# Side-chain recognition in a minibinder for the RapGH repressor

The target is the RapGH repressor from Brevibacillus laterosporus: MNNLLGDTLQKLRKEKKLSLRAVGEITGLSYGYVRDIEIGINRKTDSPMIPTPDTLRKFAQAYDYPYQDLMRIAGHLEDASGHLILDDPNISDENKELFRKILDLPPDQYDLVKNIINNFKNEIK

The starting design is a minibinder of 63 residues: SMIDEIKEMLKSFSEELLEEAIRVGNRLYDVLSKRYGEEDYRAQAILAAIFLFSKELMKVRNQ

Structure prediction before any mutation:
Amino acid sequence: MNNLLGDTLQKLRKEKKLSLRAVGEITGLSYGYVRDIEIGINRKTDSPMIPTPDTLRKFAQAYDYPYQDLMRIAGHLEDASGHLILDDPNISDENKELFRKILDLPPDQYDLVKNIINNFKNEIK
Amino acid sequence: SMIDEIKEMLKSFSEELLEEAIRVGNRLYDVLSKRYGEEDYRAQAILAAIFLFSKELMKVRNQ
Repeated sequence: MNNLLGDTLQKLRKEKKLSLRAVGEITGLSYGYVRDIEIGINRKTDSPMIPTPDTLRKFAQAYDYPYQDLMRIAGHLEDASGHLILDDPNISDENKELFRKILDLPPDQYDLVKNIINNFKNEIK
Repeated sequence: SMIDEIKEMLKSFSEELLEEAIRVGNRLYDVLSKRYGEEDYRAQAILAAIFLFSKELMKVRNQ
């Protein structure tokens, strides 16, 4: 699950019998960048690598694969910060404001967050 | 604190708004925890918020 996108892209590339360089020439991306996307790690930061929507569009075209499926696999349709969920017009304005505040909680309040969770767990036992 | 602000906002929420808050919170928790792990700070903050929503909802229902 941690690299479903990269594994999917590699499978599609191999099914088309394309080298990393060939994909780079088709997409306009460096082959090193294509390789790093398939591995799923930014080699400069050792952090997860999630390509932009524009980059995913290039892969979809190169592999003749549905763009929306790549976007879903990459998590762009379910924004990592939750903003896509909050753009749903069926959600009340009150709850949109509330959840924006929750998502903006600074990490220095982490102990308070854990206390709330632990207190609730103790109350239901 | 921002947590105190959130608690104060919840005091004005209707039963319907609190029920919606729980549904939205569960959806956000699923997204964040699957992508970043259950110990992700944002996932934990949403989980804590869901507990606060549930507690406030019980208060509203007992009025």

The site is largely helical and hydrophobic, running from target Leu98, Phe99 and Ile102 past the Leu105–Pro107 loop to Tyr110, Val113, Ile116, Ile117 and Phe120. Polar target residues, including Ser92, Asn95 and Lys101, border it. All three binder helices take part in the interface.

The structures are computed, and every change in binding is a prediction rather than a measurement. Each mutant is made from, and compared with, the best design so far, called the working design.

## F13Y, E20L and L28A

Following F13Y, E20L and L28A, the binder is predicted to bind much more weakly. On binder helix 2, Glu20 hydrogen-bonds to target Ser92 and Asn95, which leucine cannot do, and shortening Leu28 gives up target Gly82 and Phe99. In the preceding loop, Tyr13 gains a hydrogen bond to the backbone of target Glu94. The losses plausibly outweigh this gain, and the starting design is kept.

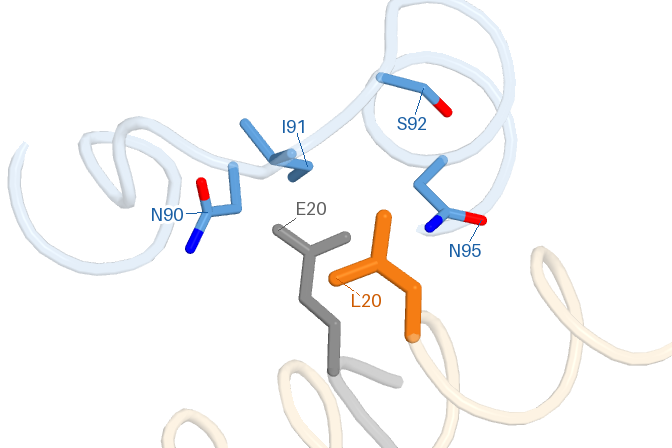
E20L is shown with the old side chain in gray, the new one in orange, and target Asn90, Ile91, Ser92 and Asn95 in blue. These views use one predicted model apiece and draw its polar contacts as dashes; the text follows the consensus of the predictions, so the two can differ.

## R35N and F51L

Given R35N and F51L, the mutant is expected to roughly equal the working design, which is retained. Asn35 on binder helix 2 meets target Ala80, where arginine had no steady partner. On helix 3, Leu51 covers target Ile117 and Phe120 as phenylalanine did, suggesting that this contact needs no aromatic ring.

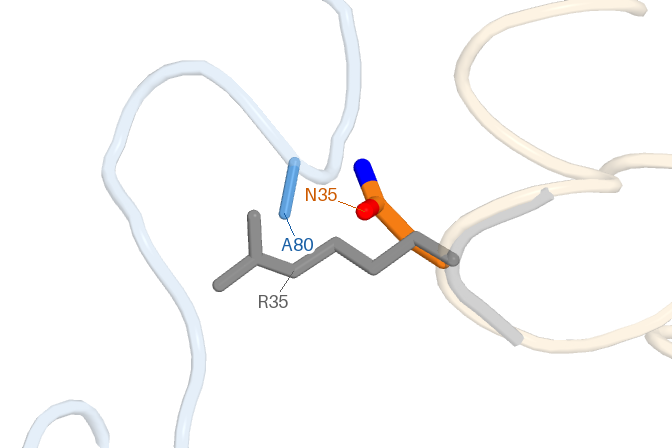
R35N is shown beside target Ala80, with the old binder superimposed on the new pose.

## A21K, Y41F and A49V

Predicted binding after A21K, Y41F and A49V is much weaker, and the set is dropped. Lys21 on binder helix 2 reaches target Asn95 and Leu98. On helix 3, Val49 still faces target Ile102, while Phe41 keeps only target Tyr110. The binder shifts, and its Glu5 loses a salt bridge to target Lys101. Enlarging two alanines at the interface may crowd it, but this mutant cannot separate the causes.

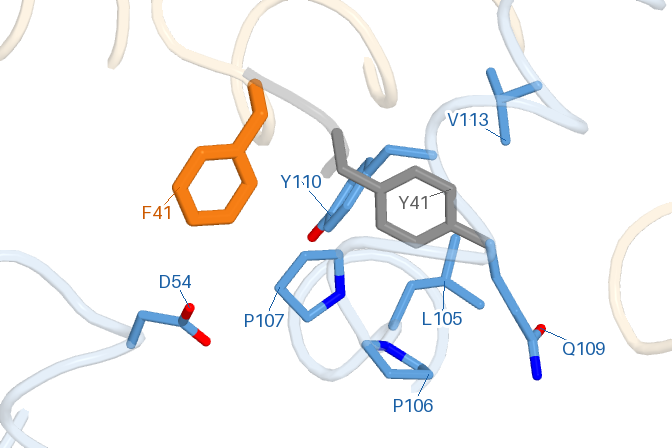
Y41F is shown with target Leu105, Pro106, Pro107, Tyr110 and Val113.

## L52Y and F53I

L52Y and F53I bring no clear change in predicted binding and are not kept. On binder helix 3, Tyr52 loses leucine's contact with target Ile116. Ile53 only grazes target Leu98 and Phe99, where phenylalanine lay against both and against Ile102. New contacts by binder Ala21 and Ala45 may compensate.

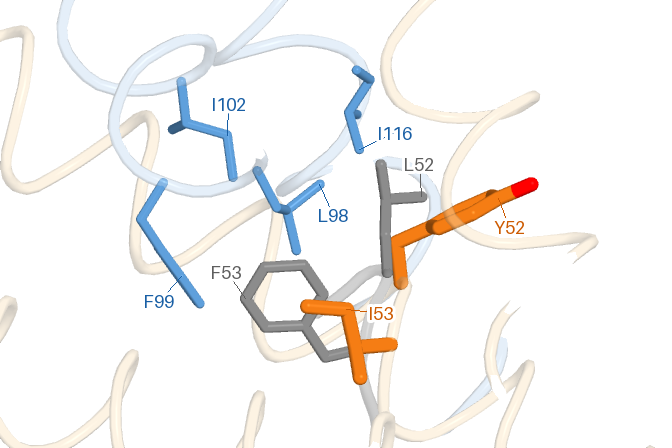
F53I and L52Y are shown with target Leu98, Phe99, Ile102 and Ile116.

## I3L, R27H and R42K

Following I3L, R27H and R42K, the binder is predicted to bind about as strongly as before. Its Leu3 keeps target Ile116 but loses Leu105 and Leu112, and its His27 lacks arginine's salt bridge to target Asp88. Binder Lys42 gains a hydrogen bond to the backbone of target Leu103. Gains and losses appear to cancel, and the working design stands.

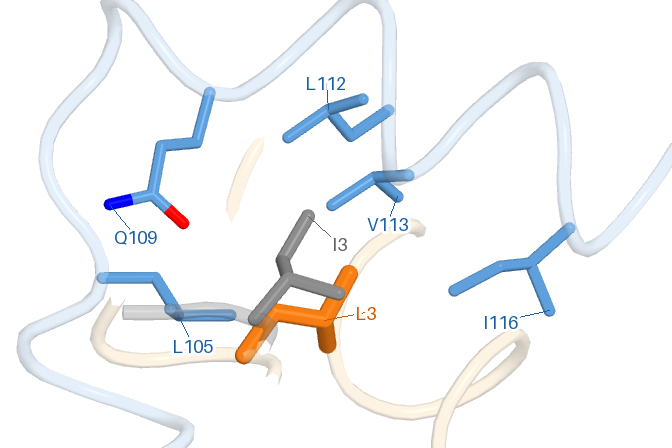
I3L is shown with target Leu105, Leu112 and Ile116.

## Y41F

Given Y41F alone, the mutant is expected to surpass the working design, and it takes over that role. On binder helix 3, Tyr41 hydrogen-bonds to the backbone of target Leu105 and Pro106. Phenylalanine forgoes these bonds but stays against target Leu105, Tyr110 and Val113. Nearby, target Lys114 gains a salt bridge from binder Glu39 and a hydrogen bond from binder Gln44.

A hydroxyl must shed water to enter an interface, and here its bonds may not repay that cost. The result also suggests that the earlier setback involving Y41F arose from A21K, A49V or the combination.

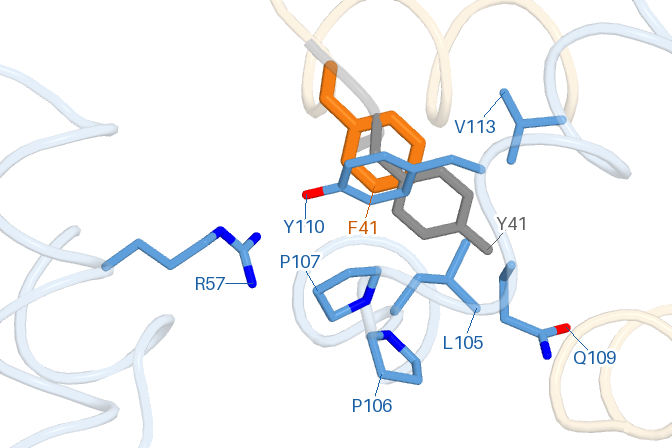
Y41F is shown among target Arg57, Leu105, Pro106, Tyr110 and Val113.

## S1W, F41Y and L47V

Computed binding after S1W, F41Y and L47V is much weaker, so none is kept. Trp1 at the binder's N terminus spreads over target Leu105, Gln109, Leu112 and Ile116, while binder Ile3 loses Leu105 and Leu112. Binder Val47 still meets target Ile117. The hydroxyl returns at position 41 without its former backbone bonds, a likely contributor given the effect of removing it alone.

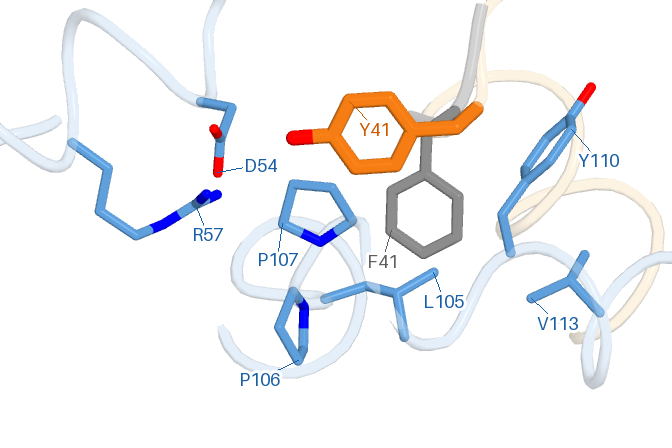
F41Y is shown with target Leu105, Pro107, Tyr110 and Val113.

## I3Q and V31R

I3Q and V31R give a worse predicted binder and are set aside. Gln3 on binder helix 1 loses target Leu105 and brings an amide beside target Leu112 and Ile116, probably a poor match for these nonpolar side chains. On helix 2, Arg31 rests against target Ile85 where valine touched Glu78. Either mutation could contribute.

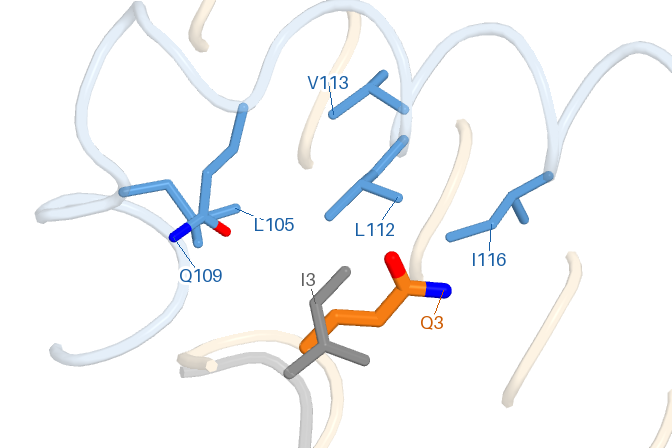
I3Q is shown with target Leu105, Leu112 and Ile116.

## R42Q and L47I

Following R42Q and L47I, modelled binding is about as strong as before, and neither is adopted. On binder helix 3, Gln42 exchanges arginine's hydrogen bond to target Tyr67 for one to the backbone of target Leu103. Ile47 preserves the contact with target Ile117. Both look like exchanges of comparable interactions.

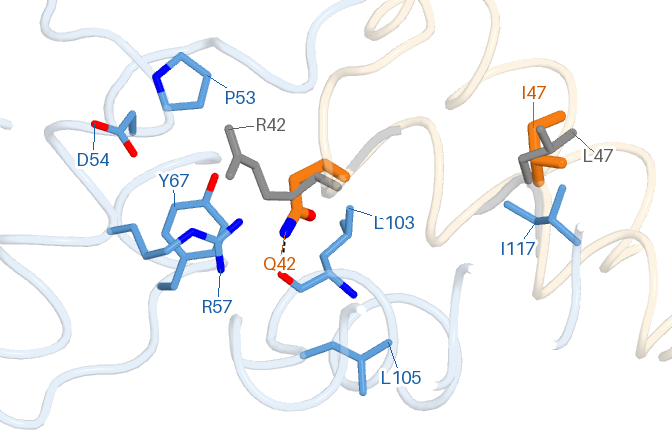
R42Q and L47I are shown with target Pro53, Tyr67, Leu103 and Ile117.

## M2Y, I6W and Q44M

Given M2Y, I6W and Q44M, the mutant is expected to bind better than the working design, and all three are carried forward. On binder helix 1, Tyr2 keeps target Leu105 and Pro106 and adds Gln109. Trp6 keeps target Ile102 and Leu105 while trading Lys101 for Leu98.

On helix 3, Met44 gives up glutamine's hydrogen bond to target Lys114 and lies along Tyr110, Val113, Lys114 and Ile117. Its flexible, nonpolar chain suits such a surface. Fuller hydrophobic coverage probably explains the gain, though no single mutation can be credited.

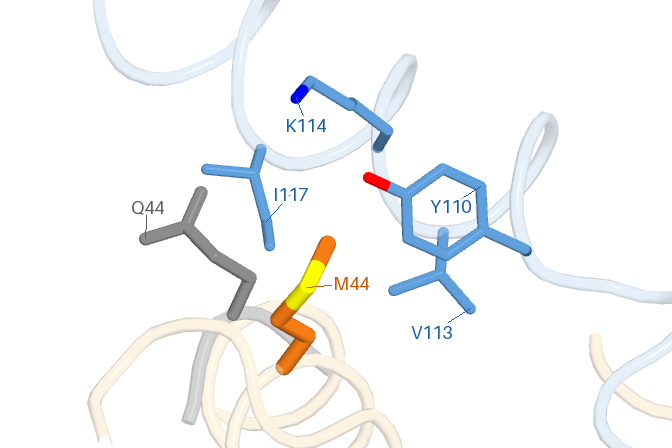
Q44M is shown with target Tyr110, Val113, Lys114 and Ile117.

## L28M, S54A and V60R

Predicted binding after L28M, S54A and V60R is essentially the same, leaving the working design in place. Binder Met28 keeps target Ile85 and Phe99, loses Gly82, and adds Leu86 and Leu103, so methionine seems an adequate substitute for leucine. Positions 54 and 60 on helix 3 have no lasting target contact before or after.

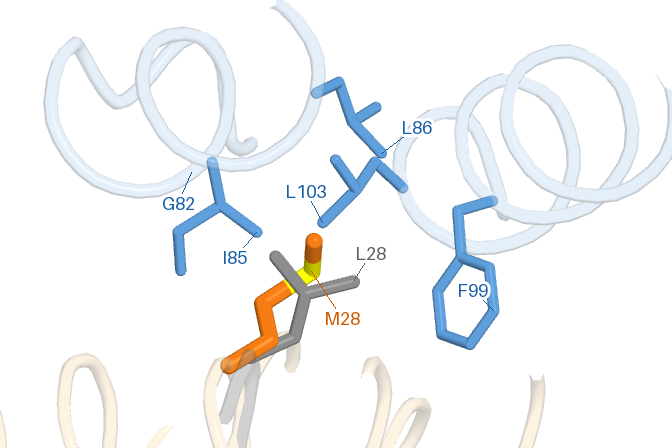
L28M is shown with target Gly82, Ile85, Leu86, Phe99 and Leu103.

## V24I, F41Y and A48F

V24I, F41Y and A48F make a far worse binder in the prediction and are discarded. In the working design, Phe41 now touches target Leu105, Pro106, Pro107, Gln109, Tyr110 and Val113; tyrosine keeps only Tyr110. Binder Ile24 adds target Asn95 and binder Phe48 adds target Ile117, but binder Ile3 loses target Leu112 and Ile116. Bulk at position 48 may disturb its neighbours, compounding the cost of the hydroxyl.

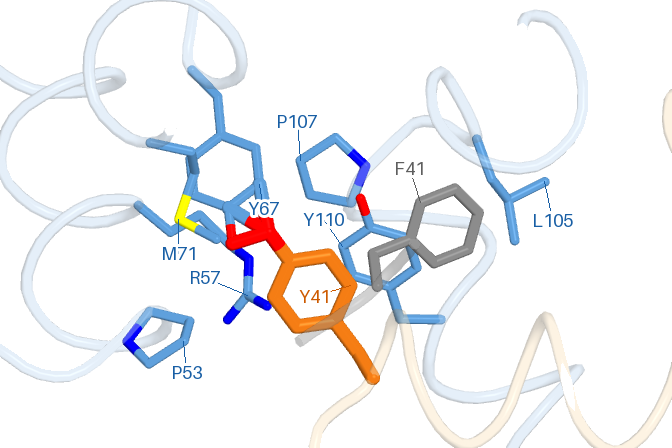
F41Y is shown with target Arg57, Tyr67, Leu105, Pro107 and Tyr110.

## R35H, F41L and A48G

Following R35H, F41L and A48G, the binder is predicted to bind more weakly, and the set is dropped. Its Leu41 reaches only target Tyr110, and its Gly48 merely skims target Ile116, which alanine contacted. Binder His35 picks up target Ala80. The smaller residues may leave the interface underfilled, and glycine also tends to destabilize helices.

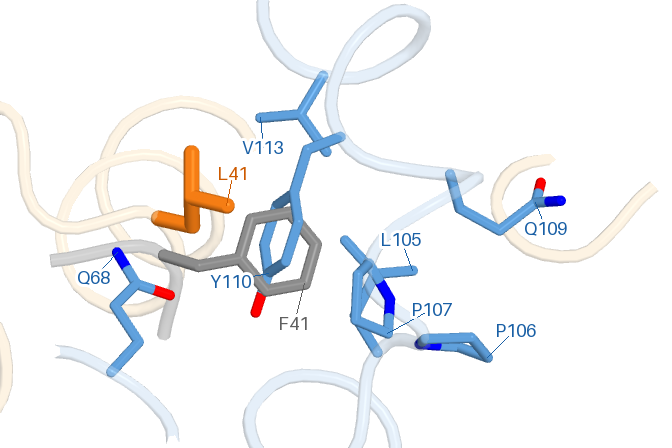
F41L is shown with target Leu105, Pro106, Pro107, Tyr110 and Val113.

## L28M and A45V

Given L28M and A45V, the mutant is expected to fall far short of the working design and is not kept. It cannot be placed reliably on the target, so its contacts are unknown. In the working design, Ala45 on helix 3 lies just within reach of target Ile102, Leu105 and Val113. Since Met28 was tolerated in another combination, suspicion falls on the branched valine, which may lack room.

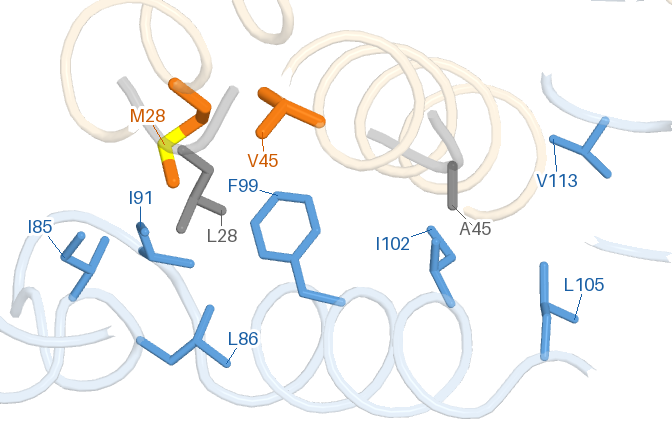
L28M and A45V are shown with target Ile85, Phe99, Ile102, Leu105 and Val113.

## L52V and F53Y

Modelled binding after L52V and F53Y is weaker, and neither is retained. Binder Val52 scarcely reaches target Ile116, while binder Tyr53 keeps target Leu98 and Phe99 but loses Ile102. Similar losses were tolerated with L52Y and F53I, so contacts alone do not explain the result. A hydroxyl in this nonpolar patch is one possible cause.

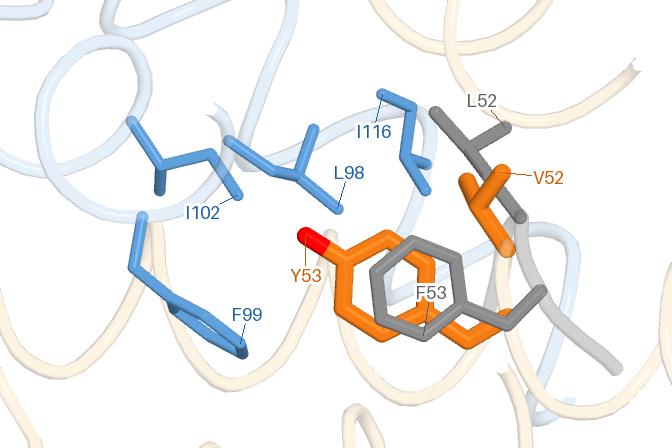
F53Y and L52V are shown with target Leu98, Phe99, Ile102 and Ile116.

## E20K and F41W

E20K and F41W yield a much poorer predicted binder and are rejected. Binder Lys20 reverses the charge and loses the hydrogen bonds to target Ser92 and Asn95, and the backbone of binder Leu17 also releases Asn95. Binder Trp41 keeps phenylalanine's partners and adds a hydrogen bond to the backbone of target Leu105. The broken polar network is the likelier cause, as with E20L, though neither Glu20 mutation is tested alone.

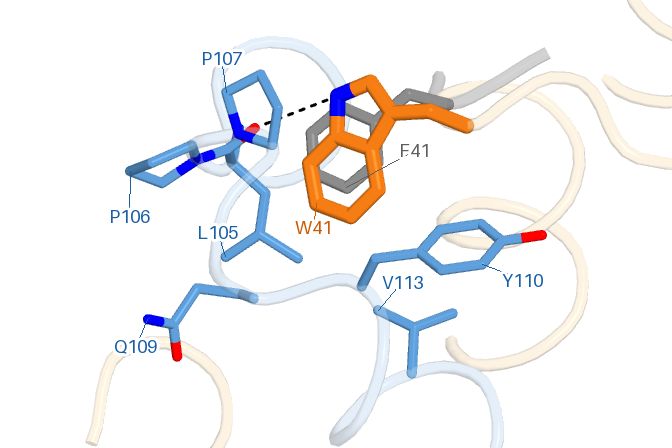
F41W is shown with target Leu105, Pro106, Pro107, Gln109, Tyr110 and Val113.

## L47Y and F51V

Following L47Y and F51V, the binder is predicted to bind more strongly, and both join the working design. On helix 3, Tyr47 meets target Ile117 as leucine did, while Val51 keeps target Phe120 and trades Ile117 for Ile116. The positions are one helical turn apart, so moving the aromatic bulk between them may improve the fit. The contacts change too little to establish this.

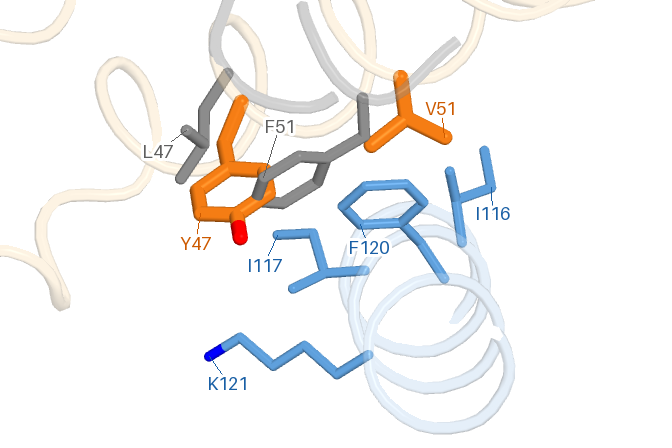
F51V and L47Y are shown with target Ile116, Ile117, Phe120 and Lys121.

## V31L

Given V31L, the mutant is expected to roughly match the working design, which is kept. Val31 on binder helix 2 brushes target His76, Glu78, Asp79 and Ile85. The longer leucine settles against Ile85, but this apparently peripheral contact brings no clear benefit.

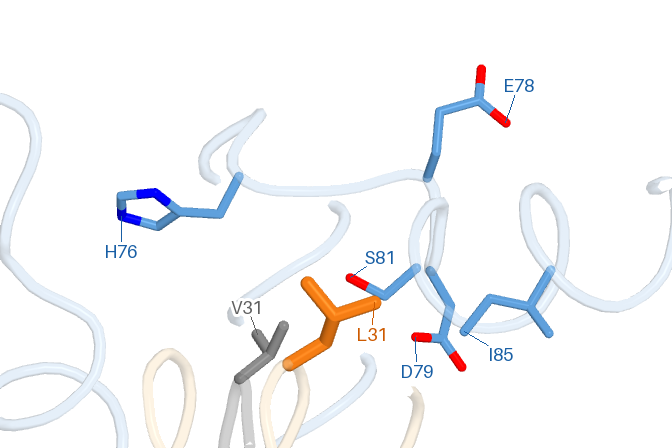
V31L is shown with target His76, Glu78, Asp79, Ser81 and Ile85.

## The final design

The best design overall carries M2Y, I6W, Y41F, Q44M, L47Y and F51V: SYIDEWKEMLKSFSEELLEEAIRVGNRLYDVLSKRYGEEDFRAMAIYAAIVLFSKELMKVRNQ

It is predicted to bind far better than the starting design, and its interface is modelled with confidence.

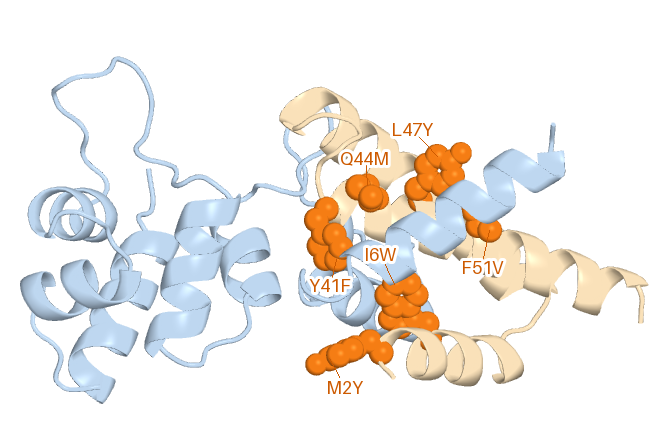
The final complex is shown with the target in pale blue, the binder in pale orange, and side chains that differ from the start as orange spheres.

## What the target wants from a binder

The predictions favor a broad hydrophobic face with a few polar anchors. The clearest preference is phenylalanine over tyrosine at binder position 41, against target Leu105, Tyr110 and Val113. Other gains come in groups: aromatics at binder positions 2 and 6 with methionine at 44, and tyrosine at 47 with valine at 51.

The favored designs keep nonpolar side chains at binder positions 3, 28 and 53 and alanines at 45, 48 and 49. They also keep Glu20 bonded to target Ser92 and Asn95. Binder positions 27 and 42 appear more tolerant.

The predictions argue against replacing Glu20 with leucine or lysine, enlarging the interface alanines, trimming positions 28, 41 or 48, and adding polar groups at 3, 41 or 53. Most of these cautions rest on combined mutations, so they are less certain than the preference for Phe41 over tyrosine.